# A nanobody meets a RelE family toxin, swap by swap

We start with a nanobody of 120 residues, modelled with all three CDR loops against a largely helical face of its target, a RelE family toxin from Bacteroidota.

Here is the target: MAYSISIAEVAENDIREAFLWYEEQKTNLGSLFGQHVSKAVESIQGNPLKTQIRYGNTRIFLLEKFPYGIHFRVNETKKHVLIVAVFHTSKDAESWTLRG

And here is the starting binder: QVQLQESGGGLVQPGGSLRLSCAASGSGSRILRRGWYRQAPGKQREQVATILEGRSTRYADSVKGRFTISRDNAKNTVYLQMNSLKPEDTAVYYCNAYVWSTTLKFPDSWGQGTQVTVSS

The predicted pose of the binder on its target:
């Protein structure tokens, strides 16, 4: 059975803010960012355990063409993926754990 | 899940004006960017004007000073005021919205298009 997926409100805000920033730099660059997030989410959903744990119980999937990582957790019993953050790769690792 | 309905196209003489409207309807989504695009026969679709949520507007060089994008949040509608129209503005005009989705897809939503013809 395929994994279900949801996104925390704070992670939705991460995506919104990144979209707006990229779109201000160049028309349609925010849209391209959004497309890459969607492709990454599909990859995570298809095989979430392939991505190794980086901190606590959280895994990071790096985008191919943008310097962002999708931080997510997997509940194997419920077959569910929760996206908890979408951070720029330069973001301080200490701050990652503030998201719980 | 956002549905877009354009209106306001038509036939107009060079130097004339038209105002296009694009009403958005739907729920569960947030619109991050709205815009107008156009496609003339045999040409690729091109950006005309966009408005970014809480930030800025942008215009194609060919329409700057002649076209104005605006919005009415109470009606969930964006407008394209087109002045000093030229024959080269003849195209199908499409309204676009880049939407926020709870399913992590960020699809563009497109209207069906409205014809603008500038001819003597």
């Amino acid at each position: 059975m395929a994994y279900s997926i949801s996104i925390a409100e704070v992670a939705e805000n991460d995506i919104r803010e990144a979209f707006l920033w990229y779109e201000e730099q160049k028309t349609n660059l925010g849209s391209l960012f959004g497309q890459h997030v969607s492709k990454a989410v599909e990859s995570i959903q298809g095989n979430p355990l392939k991505t190794q744990i980086r901190y606590g119980n959280t895994r990071i999937f790096l985008l191919e063409k943008f310097p962002y990582g999708i931080h997510f957790r997997v509940n194997e019993t419920k077959k569910h993926v929760l996206i908890v953050a979408v951070f720029h790769t330069s973001k301080d690792a200490e701050s990652w754990t503030l998201r719980g | 899940q956002v549905q877009l309905q354009e209106s306001g196209g038509g036939l107009v003489q060079p130097g004339g004006s038209l105002r296009l409207s694009c009403a958005a309807s739907g729920s569960g989504s947030r619109i991050l960017r709205r815009g107008w695009y156009r496609q003339a026969p045999g040409k690729q679709r091109e950006q005309v004007a966009t408005i970014l949520e809480g930030r800025s507007t942008r215009y194609a060089d060919s329409v700057k000073g002649r076209f104005t994008i605006s919005r009415d949040n109470a009606k969930n509608t964006v407008y394209l005021q087109m002045n000093s129209l030229k024959p080269e503005d003849t195209a199908v005009y499409y309204c676009n919205a880049y939407v926020w989705s709870t399913t992590l897809k960020f699809p563009d939503s497109w209207g069906q298009g409205t014809q603008v013809t500038v001819s003597s």

Numbering runs sequentially along each chain, with no antibody scheme. None of these binders has been made or tested; every structure and binding effect is a prediction.

In CDR1, binder L32 rests on target R16 and F19, while binder R33 forms a salt bridge with target E23 and hydrogen bonds with N28 and S31. CDR2 covers target L20, E23 and E24. In CDR3, binder Y98, W100, L104 and F106 spread over a mostly nonpolar surface that includes target I7, I15, F19, V37 and V41. We compare each mutant with the baseline, meaning the best design so far.

## 1. R58N

Under R58N, the predicted interface becomes neither stronger nor weaker. Binder R58, in CDR2, hydrogen bonds to the backbone of target E23 and E24, whereas the shorter asparagine only grazes target T27. Those bonds may be worth little, or a new salt bridge from binder K105 to target E42 may offset them. We keep the starting design.

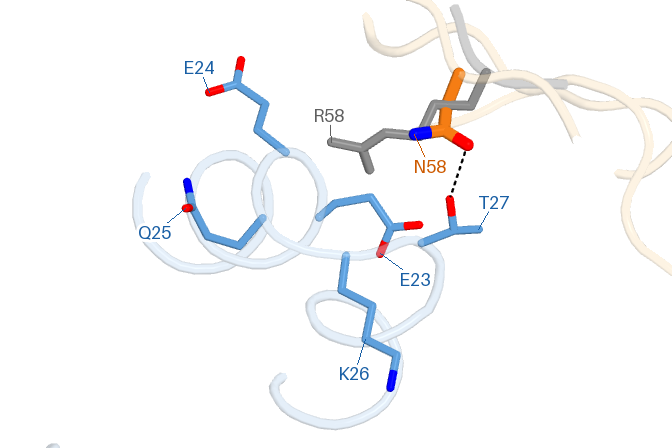
R58N near target E23, E24 and T27, with the old side chain gray, the new one orange and target residues blue. These views use one predicted model apiece and draw its polar contacts as dashes; the text goes by what most predictions agree on, which may be fewer bonds.

## 2. W100F and T102R

Consider W100F with T102R. Predicted affinity rises sharply. In CDR3, the smaller phenylalanine keeps the tryptophan's contacts with target E12 and I15. Binder T102 hardly reaches the target, but arginine forms a salt bridge with target E12 and a hydrogen bond to the backbone of I7. Elsewhere, binder K105 pairs with target E42 and binder R55 lets go of target E24.

A long, positive side chain beside a glutamate is an attractive explanation, though we cannot divide the credit between the swaps. Both enter the baseline.

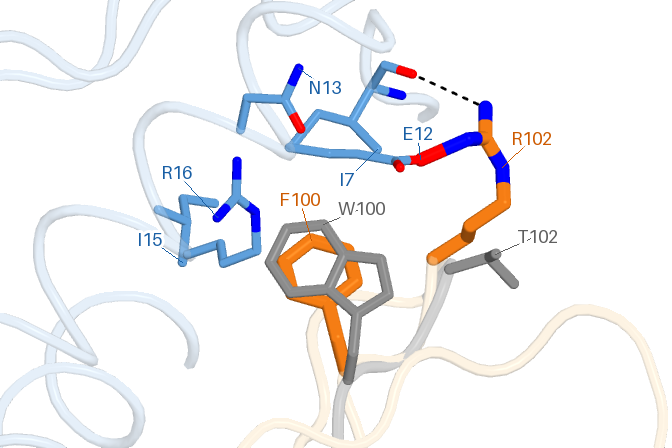
W100F and T102R with target I7, E12, I15 and R16.

## 3. Y98N

As for Y98N, this binder is expected to hold the target more loosely. The ring of binder Y98, in CDR3, lies against target F19 and S31, and asparagine only skims them. Binder R102 also loses its bond to the target's I7 backbone. Probably a small amide cannot replace the broad surface that a ring offers to F19. The tyrosine stays.

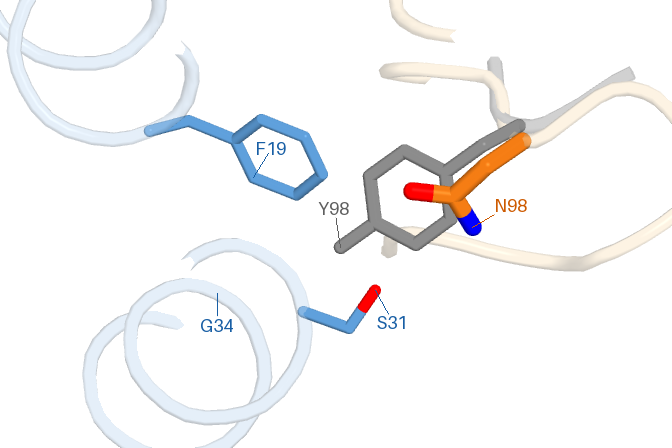
Y98N with target F19, S31 and G34.

## 4. R33N and Y98H

In the modelled complex, R33N with Y98H reduces affinity. Asparagine at binder position 33 gives up the salt bridge to target E23 and the hydrogen bond to S31. Histidine at 98 still meets target F19 but no longer S31. Either loss could matter, and we take neither swap forward.

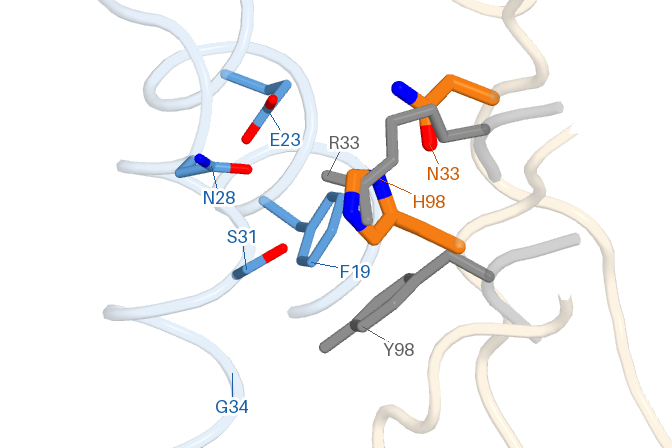
R33N and Y98H with target F19, E23, N28 and S31.

## 5. R33S

Under R33S, the computed interface becomes much weaker. Here position 33 changes alone. The arginine lies along target E23, pairs with its charge and hydrogen bonds to S31, while serine makes no lasting contact. We can infer that this spot calls for reach and positive charge, and the baseline keeps R33.

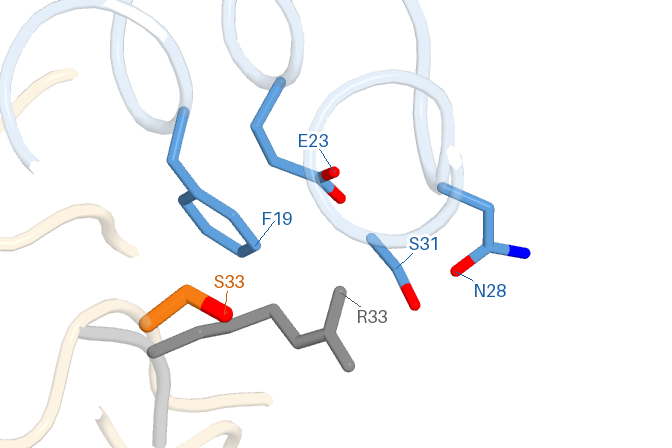
R33S with target F19, E23, N28 and S31.

## 6. L104F and K105R

Consider L104F with K105R. Relative to the baseline, predicted affinity falls. In CDR3, phenylalanine retains the leucine's contacts with target I7, V41 and S38, and adds I83. Arginine at 105 drops the lysine's salt bridge to target E42, and binder R102 loses its bond to the I7 backbone. The larger ring may shift the loop, or the lost charge pair may be responsible; this mutant cannot tell us which. We leave both behind.

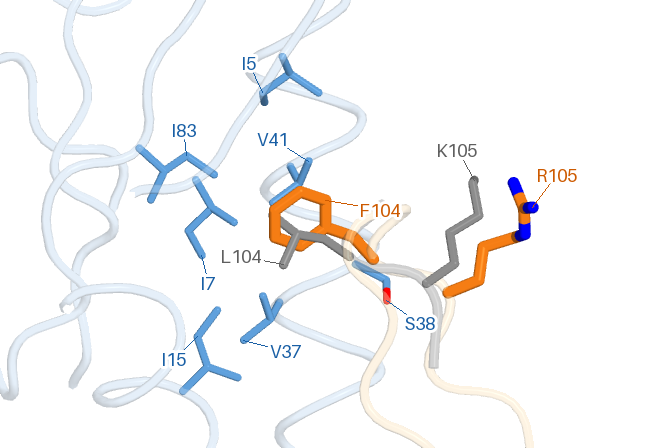
L104F and K105R with target I7, S38, V41 and I83.

## 7. G54N

With G54N, the binder is predicted to grip the target more tightly. Glycine at this CDR2 position has no side chain to offer. Asparagine leans on target L20 and hydrogen bonds to E24, with no contacts lost elsewhere. A small polar group seems well suited to this border between a nonpolar residue and an acidic one. N54 joins the baseline.

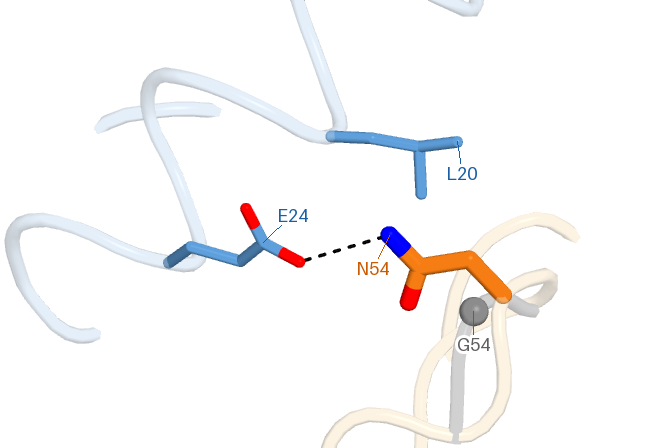
G54N with target L20 and E24.

## 8. K105R

For the binder on its target, K105R is computed to be affinity-neutral. The salt bridge to target E42 disappears again, and the arginine merely brushes S38. So that bridge appears dispensable, which points to L104F as the likelier problem in mutant 6, although the baseline has changed since. We stay with lysine.

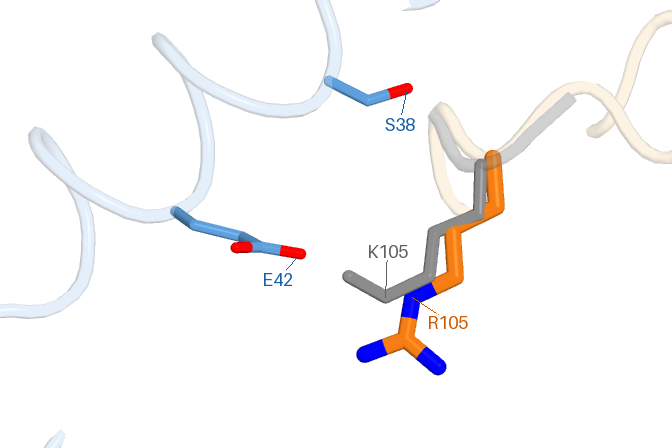
K105R with target S38 and E42.

## 9. L32F and F106I

Under L32F and F106I, the predicted interface becomes far weaker. In the baseline, binder L32 sits against target R16 and F19, and binder F106 against target G34 and V37. The mutant cannot be placed on the target with confidence, so we have no new contacts to explain the result. Both swaps keep a nonpolar character while changing shape, which suggests that shape matters in at least one spot. Neither is kept.

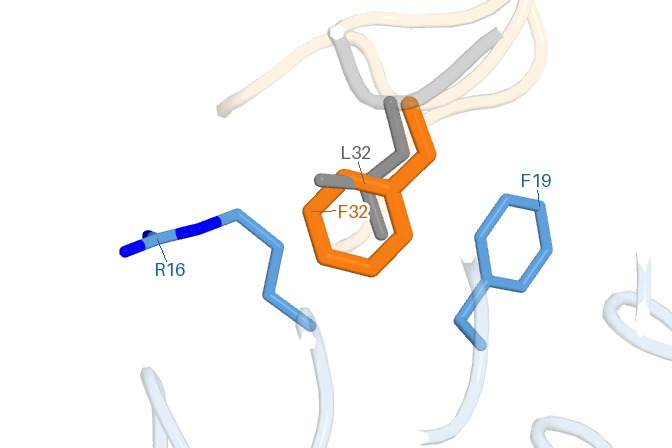
L32F with target R16 and F19.

## 10. N54F and Y98D

Consider N54F with Y98D. Expected affinity drops steeply. Phenylalanine at 54 loses the asparagine's hold on target L20 and E24. Aspartate at 98 hydrogen bonds to target S31 but abandons F19, and places a charge beside a nonpolar patch. The binder's E53 also loses its salt bridge to target R16. Both swaps plausibly contribute, and the baseline stands.

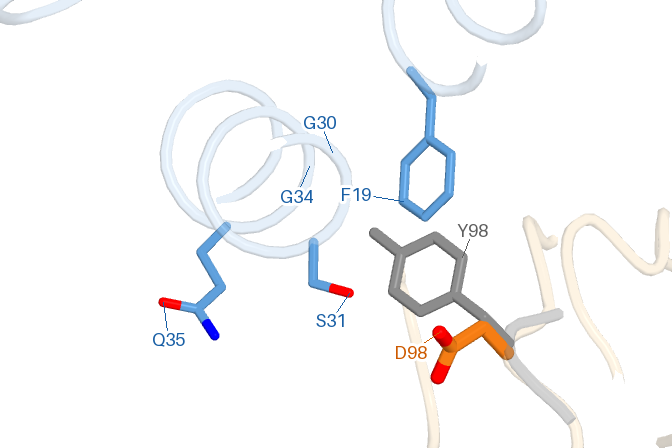
Y98D with target F19, S31, G34 and Q35.

## 11. N54G and R58T

Turning to N54G with R58T, the binder is predicted to attach more loosely. Restoring glycine removes the contacts with target L20 and E24, and binder L52 slips off L20 too. Threonine at 58 gives up the arginine's hydrogen bonds to target T27 and the E24 backbone. Undoing mutant 7 could account for the decline, so we learn little about threonine. We keep N54 and R58.

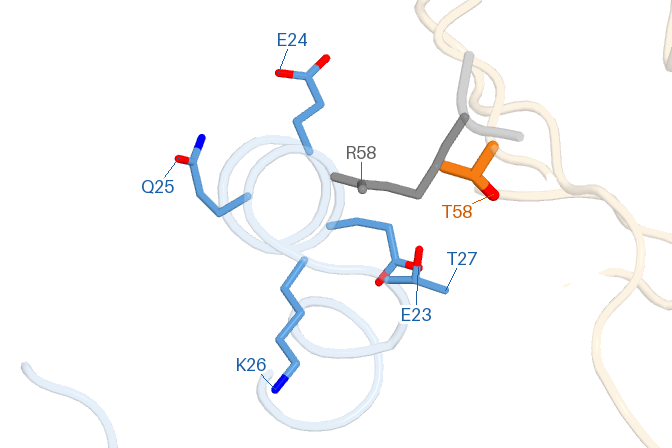
R58T with target E23, E24, K26 and T27.

## 12. S56Y

In the predicted complex, S56Y enhances affinity. Serine and tyrosine at this CDR2 position both touch target E24, but the ring can presumably cover more of the glutamate's carbon chain. Binder R58 also gains a hydrogen bond to the backbone of target E23. The contacts change only modestly, so the explanation is tentative. Y56 goes into the baseline.

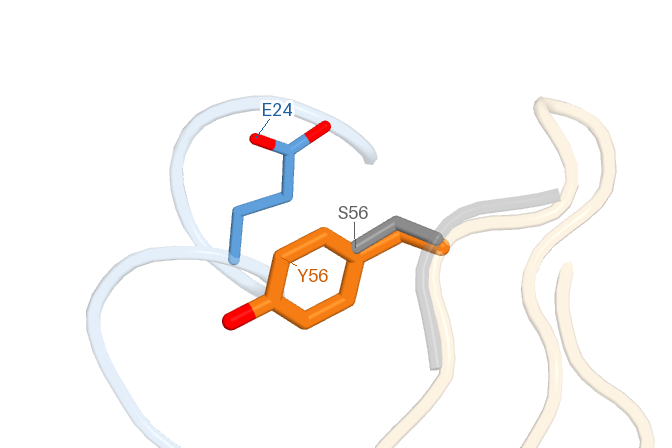
S56Y with target E24.

## 13. R33S

Under R33S, on this newer baseline, the modelled interface becomes weaker. Serine manages to touch target F19, but the arginine's salt bridge to E23 and hydrogen bond to S31 are gone. The penalty is smaller than in mutant 5, perhaps cushioned by new contacts such as binder R58 against target K26. R33 remains.

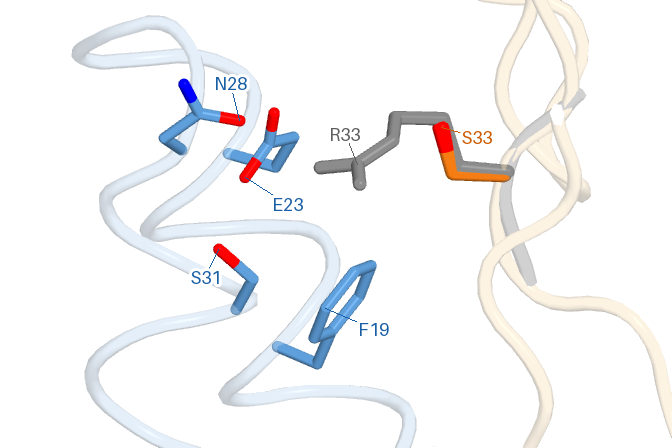
R33S with target F19, E23, N28 and S31.

## 14. Y98N

Consider Y98N on this same baseline. Predicted affinity is lowered. This time asparagine touches target F19 and hydrogen bonds to S31, yet binder R33 comes away from F19 and binder R102 loses its bond to the target's I7 backbone. Together with mutant 3, this suggests that the ring both covers the target and helps position its neighbours. We retain Y98.

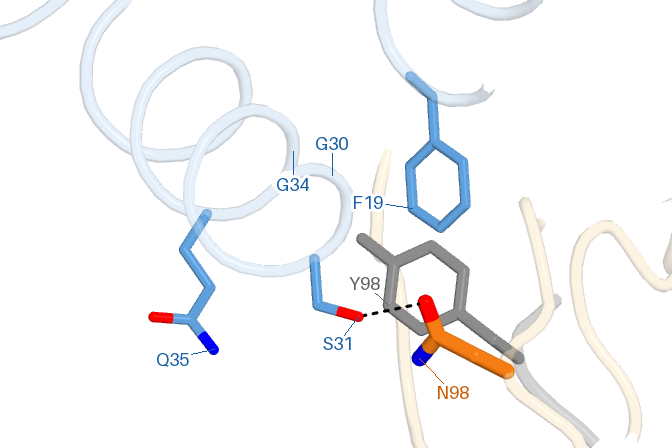
Y98N with target F19, S31, G34 and Q35.

## 15. L32R, E53D, K105R and P107T

With L32R, E53D, K105R and P107T together, we expect the binder to hold on more tightly. Arginine at 32 keeps the leucine's contacts with target R16 and F19 and adds a salt bridge to E12, despite sitting near the positive charge of R16. Binder R30 trades its own position beside R16 for a salt bridge to E12.

Aspartate at 53 preserves the glutamate's bridge to target R16. Arginine at 105 exchanges the bridge to target E42 for contact with S38 and a hydrogen bond to Q45. Position 107 stays clear of the target either way. Better charge pairing around E12 is a reasonable guess, but no single swap can claim the gain. All four enter the baseline.

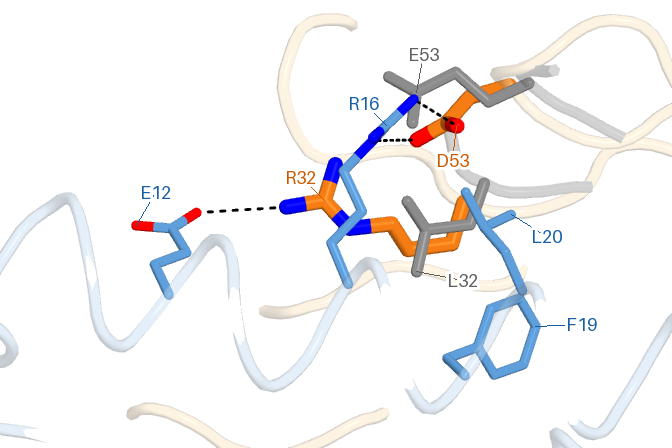
L32R and E53D with target E12, R16, F19 and L20.

## 16. L52Y and T103V

For this complex, L52Y with T103V is predicted to reduce affinity. Tyrosine in CDR2 keeps the leucine's contacts with target L20 and E23, reaches F19 and hydrogen bonds to E23. However, binder R33 no longer lies along E23, and binder R58 loses its bond to the target's E24 backbone. Position 103 is marginal as threonine or valine. The ring may be crowding its neighbours, though we have not isolated it. We adopt neither swap.

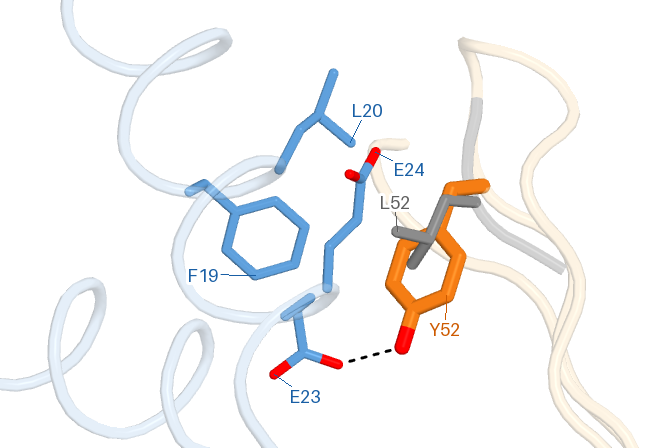
L52Y with target F19, L20, E23 and E24.

## 17. R58N

Under R58N, the computed interface is about as strong as the baseline's. Asparagine keeps a hydrogen bond to target T27 and loses those to the backbone of E23 and E24. Nothing appears elsewhere to compensate, so those backbone bonds probably contribute little. The baseline is unchanged.

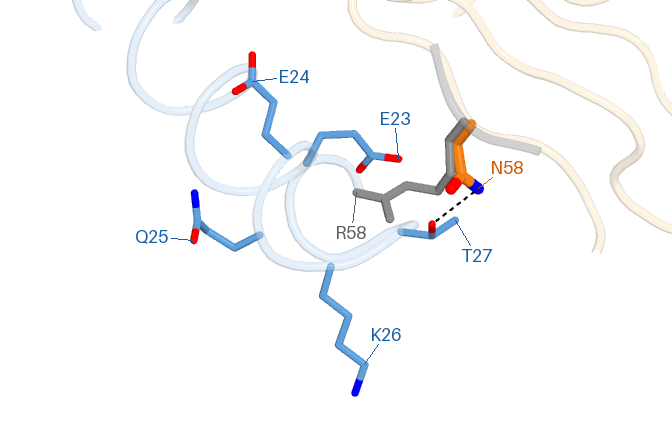
R58N with target E23, E24, K26 and T27.

## 18. R58F

Consider R58F. Predicted affinity is neither raised nor lowered. The ring rests against target T27 without any of the arginine's hydrogen bonds. Meanwhile, binder Q47 bonds to target T27 and N28, and binder Y56 to the target's E24 backbone. This edge of the interface seems to accept quite different chemistries. We carry on with R58.

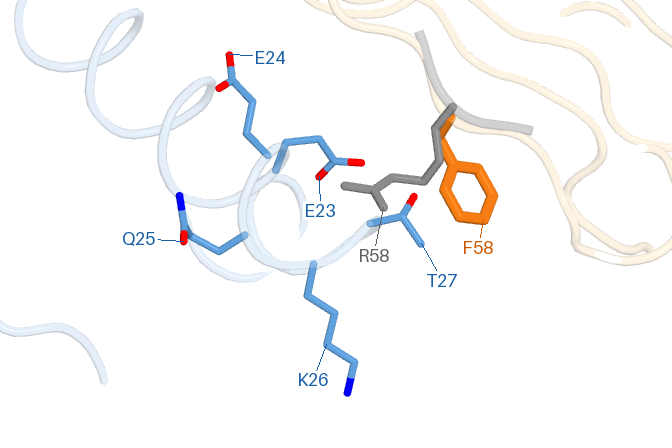
R58F with target E23, E24, K26 and T27.

## 19. R32G and R58H

As for R32G with R58H, the binder is predicted to hold the target far more loosely. Glycine at 32 forfeits the salt bridge to target E12 and the contacts with R16 and F19, and binder N54 leaves target L20. Histidine at 58 still hydrogen bonds to target T27, much as the tolerated asparagine does. That makes the missing side chain at 32 the likelier cause. Neither swap is retained.

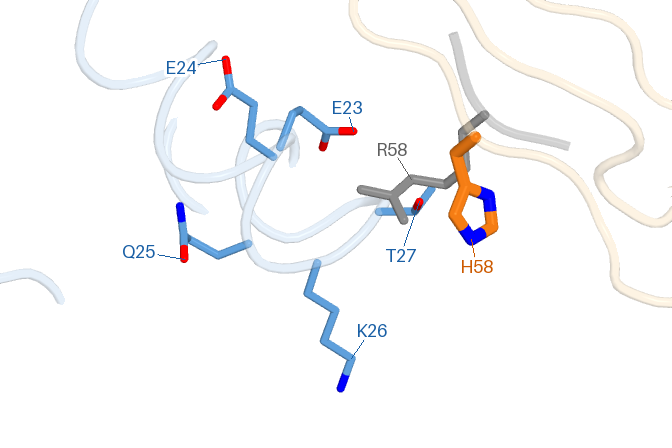
R58H with target E23, E24, K26 and T27.

## What this target wants

The best design overall is mutant 15, which carries L32R, E53D, N54 in place of glycine, S56Y, W100F, T102R, K105R and P107T. It has a confidently modelled interface and is predicted to bind far better than the start.

Its sequence is: QVQLQESGGGLVQPGGSLRLSCAASGSGSRIRRRGWYRQAPGKQREQVATILDNRYTRYADSVKGRFTISRDNAKNTVYLQMNSLKPEDTAVYYCNAYVFSRTLRFTDSWGQGTQVTVSS

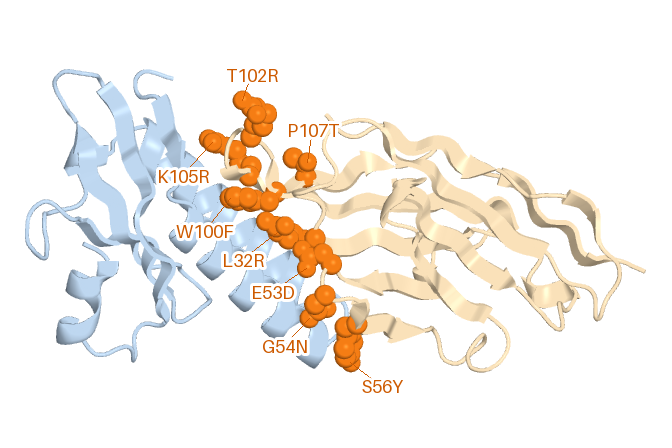
The whole final complex, with the target pale blue, the binder pale orange and side chains that differ from the start as orange spheres.

The predictions favor a nonpolar core with well-matched charges beside it. Binder Y98 supplies a ring against target F19, while F100, L104 and F106 cover target I7, I15, V37 and V41. Long, positive side chains meet the target's glutamates: R33 at E23, and R30 and R32 at E12. Binder R102 belongs to the largest gain, although it is not among the final design's main contacts.

In CDR2, the models favor leucine at 52 against target L20, an acid at 53 facing R16, a small amide at 54 and a ring at 56 beside E24. Positions 58 and 105 look more forgiving.

The clearest things to avoid are shortening R33 and removing the ring at 98. Glycine at 32 and bulkier side chains at 52, 54 or 104 also look unfavorable, though that evidence comes from combined swaps. On this target, an added contact does not by itself mean tighter predicted binding, so check what its neighbours give up.